Mutating a minibinder against a Lactobacillales methyltransferase

The target is a methyltransferase from Lactobacillales, or possibly one domain of it.

Target sequence: MTENQQQYDVFADVYEILFDDSLYLSWFTFATETMQAFDKFIEGQDYWLDLGAGGGQFAILMAQAGYPIKGLDLSEKMVAAAKANAKEAKLDLEFWQDDMTTFELRDQAAVISCFCDTFNYLADANAVKTTFTHIYQQLQDGGIFMFDVHSIHQINDIYPETSFVVEWDDAVFTWTSDQFRGENTIDHTINVFVQNTDDNNYQRFEEMHYEQTLPIEAYQEILTQVGFKNIRVTADFGQDAPDESSKRIFFSAQK

Starting binder, 63 residues: MRRRLRVVVLATGEEVEPSDEREMLLTGLFDRLLGTEDIREIRIILELFRAVIEGFAERQRAR

The two are predicted to dock like this:
């Protein structure tokens, strides 16, 4: 065992606790409570489709609870990871590479989910409406659509005030957030600098994230215009209606 | 191995002094961030990272 492995054992224990099922348990709980609220069951050959499934962690939790679930992600690397994770969990789950805005299903899904503010990466309200129209077409009659977005409060009030720098002896992480594109948008600039182990130089990694959001009423109007009914709106993994302090808004609706 | 942690909130210039446990949390989240290309996971990690930092800043100001 190398010295580096021994040093990371303590952090791996803490890290495993932080990133055990707890990262996705809140979305799992929301999803199962939403199925109960709609009195929705998946029977026969029907299935649940998770859009932007990533490494499949949410889908694996749902499958362990007995839901017939599939996933898609734009990243081939993530799809490969999801398949490996499902195999390790002794599950035979279908994951494939596809675009959530244009995918085509042979058979319509009974439930479609898209979690973790994924729709905030769409360009504007028209892109949201086009995407929701497509998702509606891929759902069965009586099918359930679930998603979450960042609130106006999160985008306009919280993100611009929370830029920061974190320094370690051998690394620097910076996260700045600005509304260069105007109200209801946020531009995140994230830089990571990691010192090389064999010299004093740093490797730099940069990520840019561009988010926009809409008022709750605008999302509700889009859902209605598309044809969804029985629209339910909650916040921050709770069962209560959102208020002015809500950060993450959850929507669910029926075709 | 990372030994020393310093946090500065840029909007206020406030320097935050995390506890030993919170230093381990931030370091663990940072290491996880470096090890993933999953955008969903990146977003979750970033939200947790910010929440830990905001909690430090609030407690420091209350003193």
């Amino acid at each position: 065992m190398t010295e580096n492995q021994q040093q990371y054992d303590v952090f791996a224990d803490v890290y495993e606790i932080l990133f055990d099922d707890s990262l996705y348990l809140s979305w799992f709980t929301f999803a199962t409570e939403t199925m109960q609220a709609f009195d929705k069951f998946i029977e026969g050959q029907d299935y649940w489709l998770d859009l932007g499934a990533g490494g499949g962690q949410f889908a694996i939790l749902m499958a362990q609870a007995g839901y017939p679930i599939k996933g898609l992600d734009l990243s081939e690397k993530m799809v490969a990871a999801a398949k490996a994770n499902a195999k390790e969990a002794k599950l035979d789950l279908e994951f494939w590479q596809d675009d959530m805005t244009t995918f085509e299903l042979r058979d319509q899904a009974a439930v479609i989910s898209c979690f973790c503010d994924t729709f905030n990466y769409l360009a504007d309200a028209n892109a949201v409406k086009t995407t929701f129209t497509h998702i509606y077409q891929q759902l069965q009659d009586g099918g359930i659509f679930m998603f979450d977005v960042h609130s106006i409060h999160q985008i306009n009030d919280i993100y611009p005030e929370t830029s920061f720098v974190v320094e370690w002896d051998d690394a620097v992480f910076t996260w700045t957030s600005d509304q260069f594109r105007g109200e209801n948008t946020i531009d995140h600039t994230i830089n990571v600098f990691v010192q090389n182990t064999d010299d004093n130089n740093y490797q730099r990694f940069e990520e840019m994230h561009y988010e926009q959001t809409l008022p709750i009423e605008a999302y509700q109007e889009i859902l209605t215009q598309v044809g969804f009914k029985n629209i339910r709106v909650t916040a921050d993994f709770g069962q209560d209606a959102p208020d002015e302090s809500s950060k993450r808004i959850f929507f669910s609706a029926q075709k | 191995m990372r030994r020393r942690l310093r946090v500065v909130v840029l909007a206020t210039g406030e320097e935050v002094e995390p506890s030993d446990e919170r230093e381990m949390l931030l370091t663990g989240l940072f290491d996880r961030l470096l090890g993933t290309e999953d955008i969903r996971e990146i977003r979750i990690i970033l939200e947790l990272f910010r929440a830990v930092i905001e909690g430090f800043a609030e407690r420091q100001r209350a003193r």

The site on the target spans a strand running from T162 to W168, a hydrophobic face around F173 and W175, a pocket near D50 and C116, and a helix bearing F11 and V14. All structures and outcomes here are computed, not measured. Each round mutates the baseline, the best design so far, and only an improved variant replaces it.

Problem. Hypothetically, would L5->E/L25->E/E37->R, in two loops and the first helix, make the binder worse or better?

Solution. Far worse, by prediction. Binder L5 rests on target V166 and W168, L25 grazes target V14 and L18, and E37 forms a salt bridge with target K77. The variant has no reliable placement. Charging two hydrophobic positions and reversing the charge opposite a lysine could each contribute.

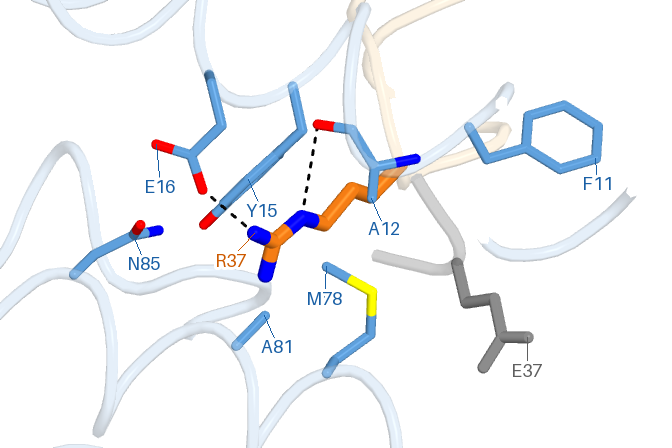
E37->R with target F11, Y15 and M78, showing the old side chain in gray, the new one in orange and target residues in blue. Here and below, any dashes link polar atoms that lie close in one sampled model; only those that persist from model to model count as bonds in the text.

Problem. If E41->Q/L46->F, both in the second helix, were built, would it be expected to beat the baseline?

Solution. Probably not; it would fall short. Binder E41 only brushes target Y24 and Q57, while L46 nestles against target F173, W175 and I190. A phenyl ring may crowd that spot, but the variant's placement is uncertain and neither mutation is tested alone.

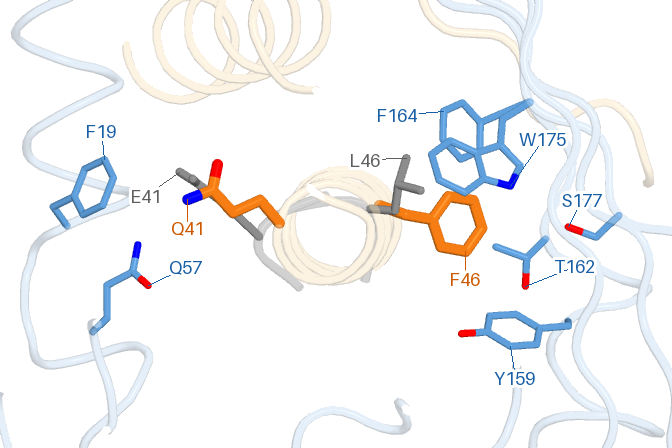
L46->F/E41->Q with target Q57, Y159, F164 and W175.

Problem. Is L10->Y/I42->V/R43->F, in a loop and the second helix, a predicted gain in affinity?

Solution. No, modelled affinity falls. Binder L10 pairs its backbone with target S163 and lies against F164 and V165, while I42 is peripheral. Binder R43 forms a salt bridge with target D117 and hydrogen bonds to C116, T118 and Y121, which phenylalanine cannot supply. With no dependable model of this complex, the cause stays open.

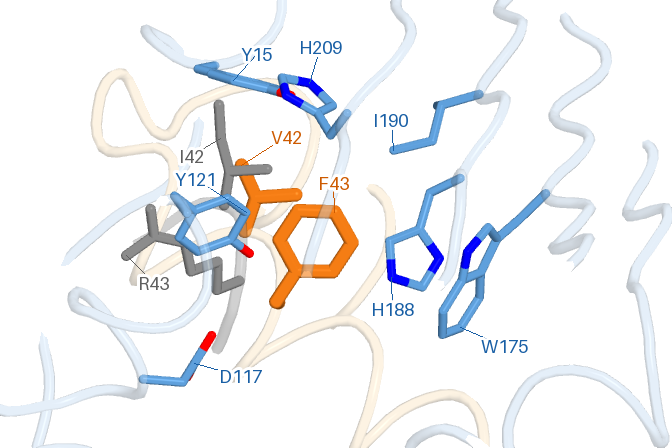
R43->F/I42->V with target D117, Y121 and H209.

Problem. Would R43->S/E47->L, a turn apart in the second helix, make predicted binding worse or better?

Solution. Neither. Binder S43 replaces the arginine's network with a hydrogen bond to target D117. L47 gives up the glutamate's hydrogen bonds to target H150 and Y159 but leans on Y159. New packing, including binder I39 against target Y121, may compensate. Losing R43 is therefore tolerable in this combination, though the baseline stays.

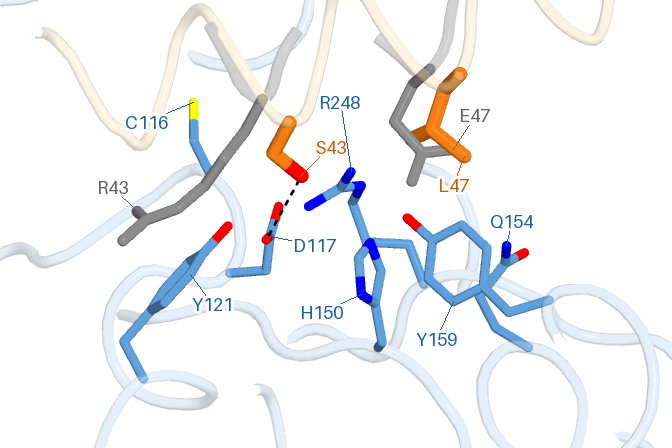
R43->S/E47->L with target D117, Y121, H150 and Y159.

Problem. Assuming R50->Q/E54->N were made further along that helix, would it outdo the baseline in the model?

Solution. Probably not; they would be even. Binder Q50 keeps the arginine's contact with target W175, hydrogen bonds to T162 and removes a positive charge near target K247. Binder N54 loses the glutamate's contact with target T162 and just reaches F164. Small gains and losses may cancel.

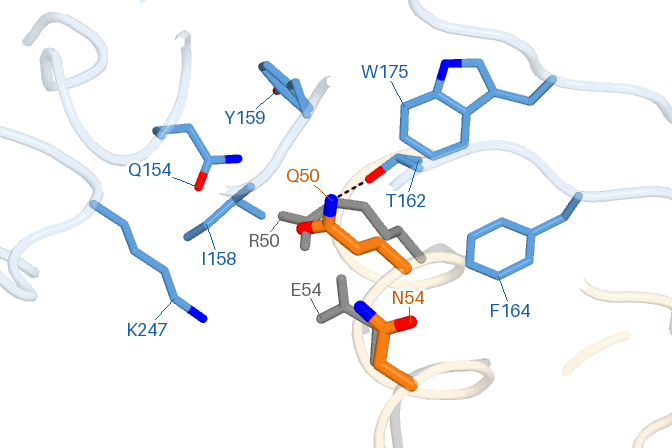
R50->Q/E54->N with target T162, F164, W175 and K247.

Problem. Is F30->S, in the first helix, computed to raise affinity?

Solution. No, predicted affinity drops. Binder F30 fills a hydrophobic patch formed by target W168, A171, F173 and V192. Serine is too small and polar to cover it, which probably explains why this single mutation leaves the binder without a convincing placement.

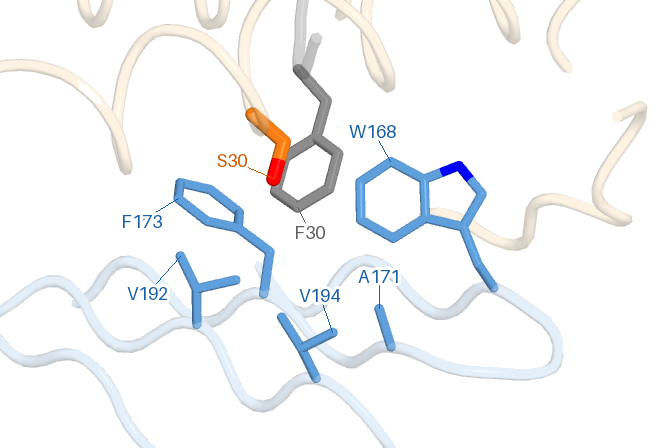
F30->S with target W168, A171, F173 and V192.

Problem. Would E37->K/R40->D/I45->F, in the second helix and the loop before it, weaken or strengthen modelled binding?

Solution. Weaken it greatly. Binder E37 pairs with target K77, and R40 reaches into the pocket to meet target D50 and the backbone of L51 and G52. Binder I45 has no consistent partner. No reliable complex emerges, plausibly because both charge reversals turn attraction into repulsion.

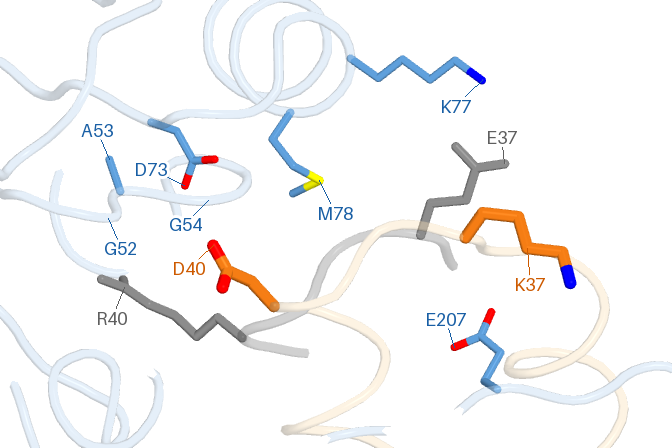
R40->D/E37->K with target G52, A53, G54 and K77.

Problem. Suppose L5->V/L33->F were built, changing the opening loop and the first helix. Would it be predicted to beat the baseline?

Solution. Most likely, yes. Binder V5 keeps the leucine's contact with target W168 but loses V166. The larger F33 retains target F173 and also reaches V192. Elsewhere, binder R50 gains hydrogen bonds to target I158 and T162, while R4 loses its backbone bond to target D169. Fuller coverage of the hydrophobic face may be the benefit, though neither mutation is isolated. Both enter the baseline.

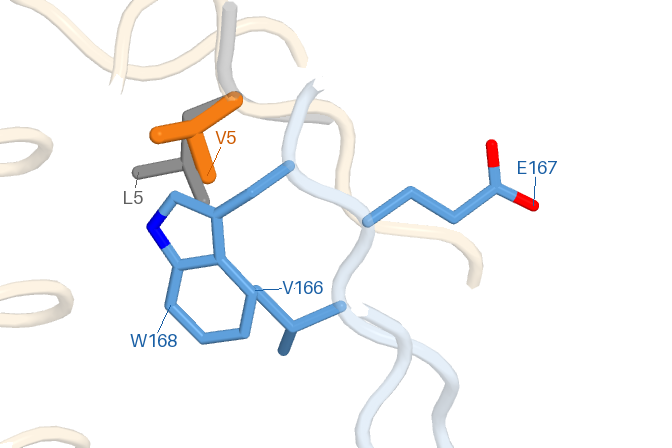
L5->V with target V166, E167 and W168.

Problem. Does D38->E, in the loop between the helices, bring a predicted gain in affinity?

Solution. No, it lowers computed affinity. Both side chains touch target G54 and M78, but glutamate trades the hydrogen bond to the target G55 backbone for bonds to Y24 and Q57. Binder R50 also slips off target Y159. Since the charge is unchanged, aspartate's shorter reach appears to suit this glycine-rich loop.

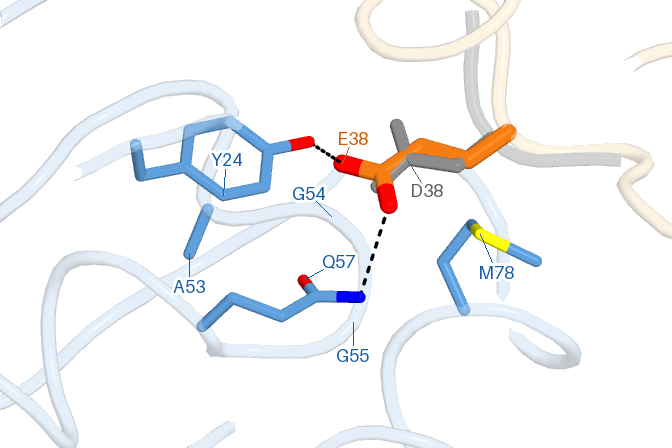
D38->E with target Y24, G54, G55, Q57 and M78.

Problem. Hypothetically, would R6->K/I45->D/L46->T, in the strand and second helix, hurt or help binding?

Solution. It is predicted to hurt badly, leaving no trustworthy placement. Binder R6 holds target E167 through backbone bonding and a salt bridge, both of which lysine could in principle keep. Likelier causes are threonine's poorer coverage of target F173, W175 and I190, and the tendency of both D45 and T46 to destabilize the binder's helix.

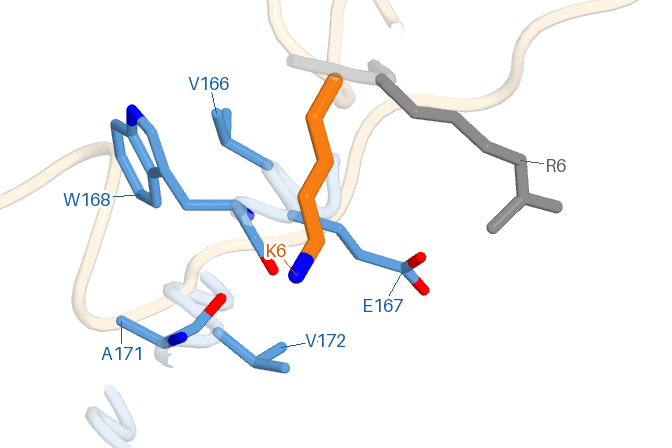
R6->K, laid onto the earlier design's pose, with target V166, E167 and W168.

Problem. Would a variant carrying R4->N/R40->Q, in the opening loop and second helix, be expected to surpass the baseline?

Solution. Probably not; it would bind less well in the model. Binder N4 gains a hydrogen bond to target D169, where the arginine now makes only glancing contact. Binder Q40 still reaches target G52 and C116 but loses the salt bridge to D50. That lost charge pair is the likelier cost.

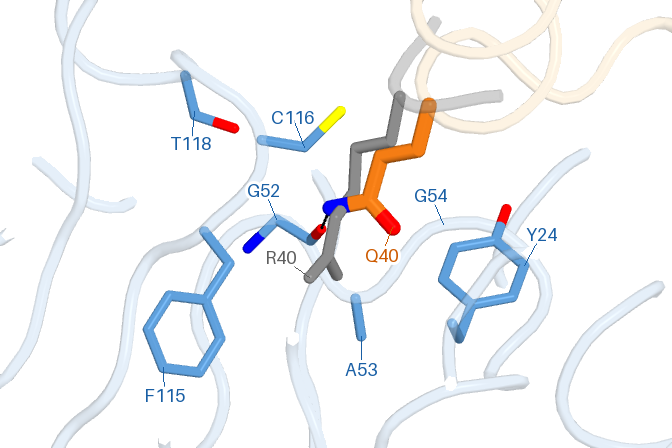
R40->Q with target Y24, G52, A53 and C116.

Problem. Is V9->L, in the binder's strand, a gain-of-affinity mutation in the model?

Solution. Yes, predicted affinity improves. Valine and leucine both merely skim target S163 and F164, so direct contacts do not explain it. Binder L34 gains contact with target V194 and R40 with target Y24, while other contacts fade, suggesting a subtle repositioning. L9 joins the baseline.

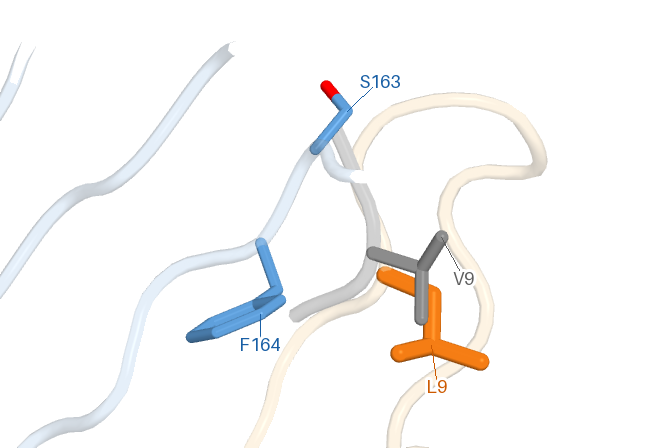
V9->L with target S163 and F164.

Problem. Would E41->A/E47->A, both in the second helix, leave predicted binding worse or better?

Solution. Much worse, and the binder's placement becomes uncertain. In this baseline, binder E41 lies against target L23, and E47 forms a salt bridge with target R248 despite sitting near the acidic D117. Alanine offers neither reach nor charge. Since leucine was tolerated at 47 alongside S43, lost bulk or the mutation at 41 may matter as much as the salt bridge.

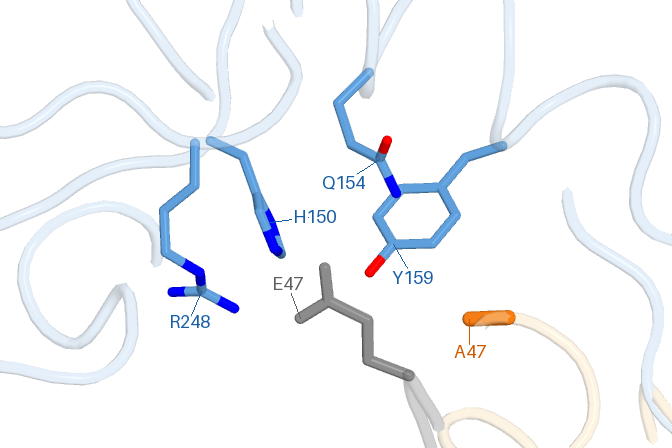
E47->A, laid onto the earlier design's pose, with target H150, Y159 and R248.

Problem. If L26->V/I39->M/V52->I were built, altering both helices, would it beat the baseline by prediction?

Solution. Most likely, yes. Binder V26 settles against target V166 and W168, where leucine only grazed W168. Binder I52 engages target F11 and V14 more fully than valine did, and M39 just reaches target H209. Binder F33 also picks up target I190. Closer hydrophobic fit is a plausible shared cause, and all three mutations carry forward.

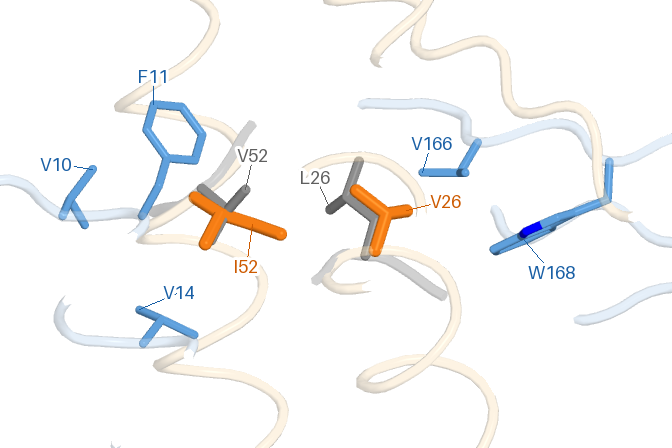
V52->I/L26->V with target F11, V14, V166 and W168.

Problem. Is A11->G/R22->M/I52->V, in a loop and both helices, predicted to increase affinity?

Solution. Yes, modelled affinity rises. Binder G11 remains marginal near target S163, and M22 loses the arginine's contact with target F11. Restored V52 keeps target F11 and V14, so those contacts do not require isoleucine. The gain may be indirect: binder E21 now hydrogen bonds to target Y15, and M24 rests on target Y15 and F19. This variant becomes the baseline.

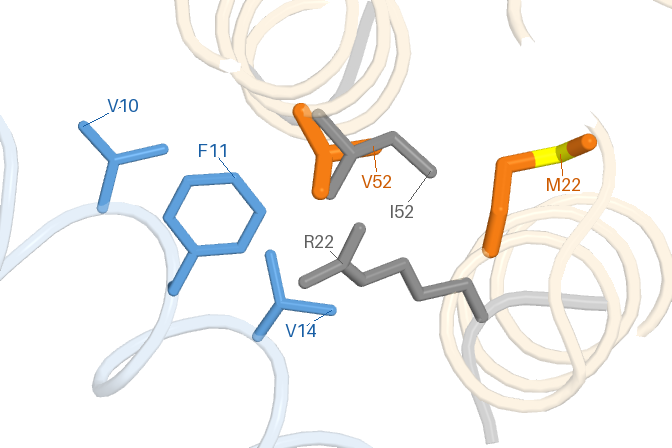
I52->V/R22->M with target V10, F11 and V14.

Problem. Hypothetically, would L46->E/E47->R, neighbors in the second helix, make the binder worse or better?

Solution. Far worse, the model predicts. Binder E46 hydrogen bonds to target Y159 and still touches W175, but abandons F173, I190 and H209. Binder R47 loses the bond to target H150 and faces R248 with a like charge instead of a salt bridge. Lost hydrophobic packing and new repulsion probably both contribute.

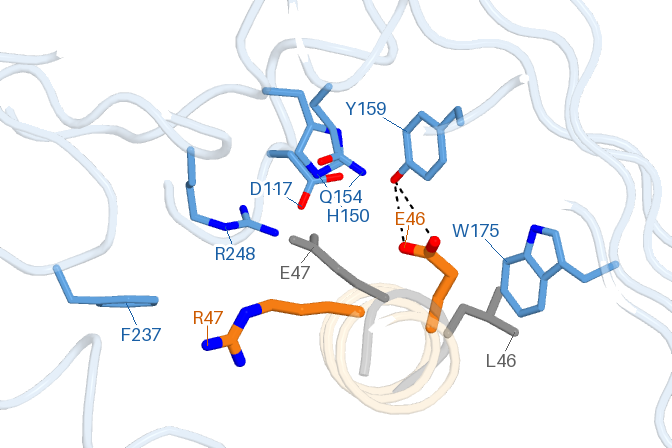
L46->E/E47->R with target H150, Y159, W175 and R248.

Problem. Assuming R6->I/L9->V/F49->M were made in the strand and second helix, would it be expected to beat the baseline?

Solution. Probably not; it would fall far short. Binder I6 keeps the backbone pairing with target E167 but loses the salt bridge. V9 undoes an earlier gain without changing its own contacts. Binder M49 touches target F173 but no longer spans F164 and V166 as the ring did. Each could contribute.

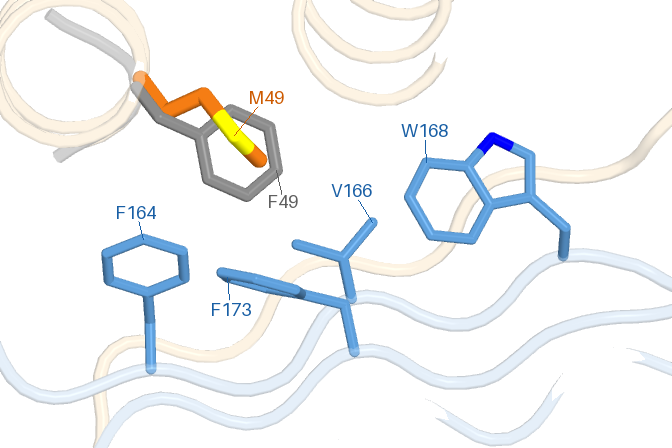
F49->M with target F164, V166, W168 and F173.

The best design carries L5->V/V9->L/A11->G/R22->M/L26->V/L33->F/I39->M. It is predicted to bind far better than the start, and its interface is modelled with confidence.

Final sequence: MRRRVRVVLLGTGEEVEPSDEMEMLVTGLFDRFLGTEDMREIRIILELFRAVIEGFAERQRAR

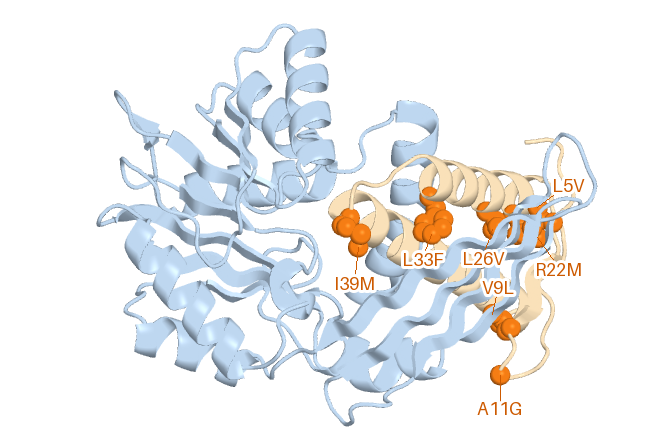
The final complex, with the target in pale blue, the binder in pale orange and side chains that differ from the start as orange spheres.

For this target, the predictions favor a binder whose residues 6, 8 and 10 pair their backbone with target E167, V165 and S163, with leucine rather than valine at 9. They favor hydrophobic cover from target F164 to V192, supplied by binder V26, F30, F33, L46 and F49. The evidence is cleanest for F30, the only one of these mutated alone. Binder M24, L25 and V52 add nonpolar contact around target F11, V14 and Y15.

The favored polar pairings are binder R6 with target E167, E37 with K77, R40 with D50 and E47 with R248, plus a short aspartate at 38 beside target G55. Binder positions 43 and 47 tolerate serine and leucine together, as 50 and 54 tolerate neutral amides. The predictions argue against lengthening D38, shrinking F30, and combinations that reverse these charge pairs, neutralize R40, trim E41 and E47 to alanine, or replace L46 or F49.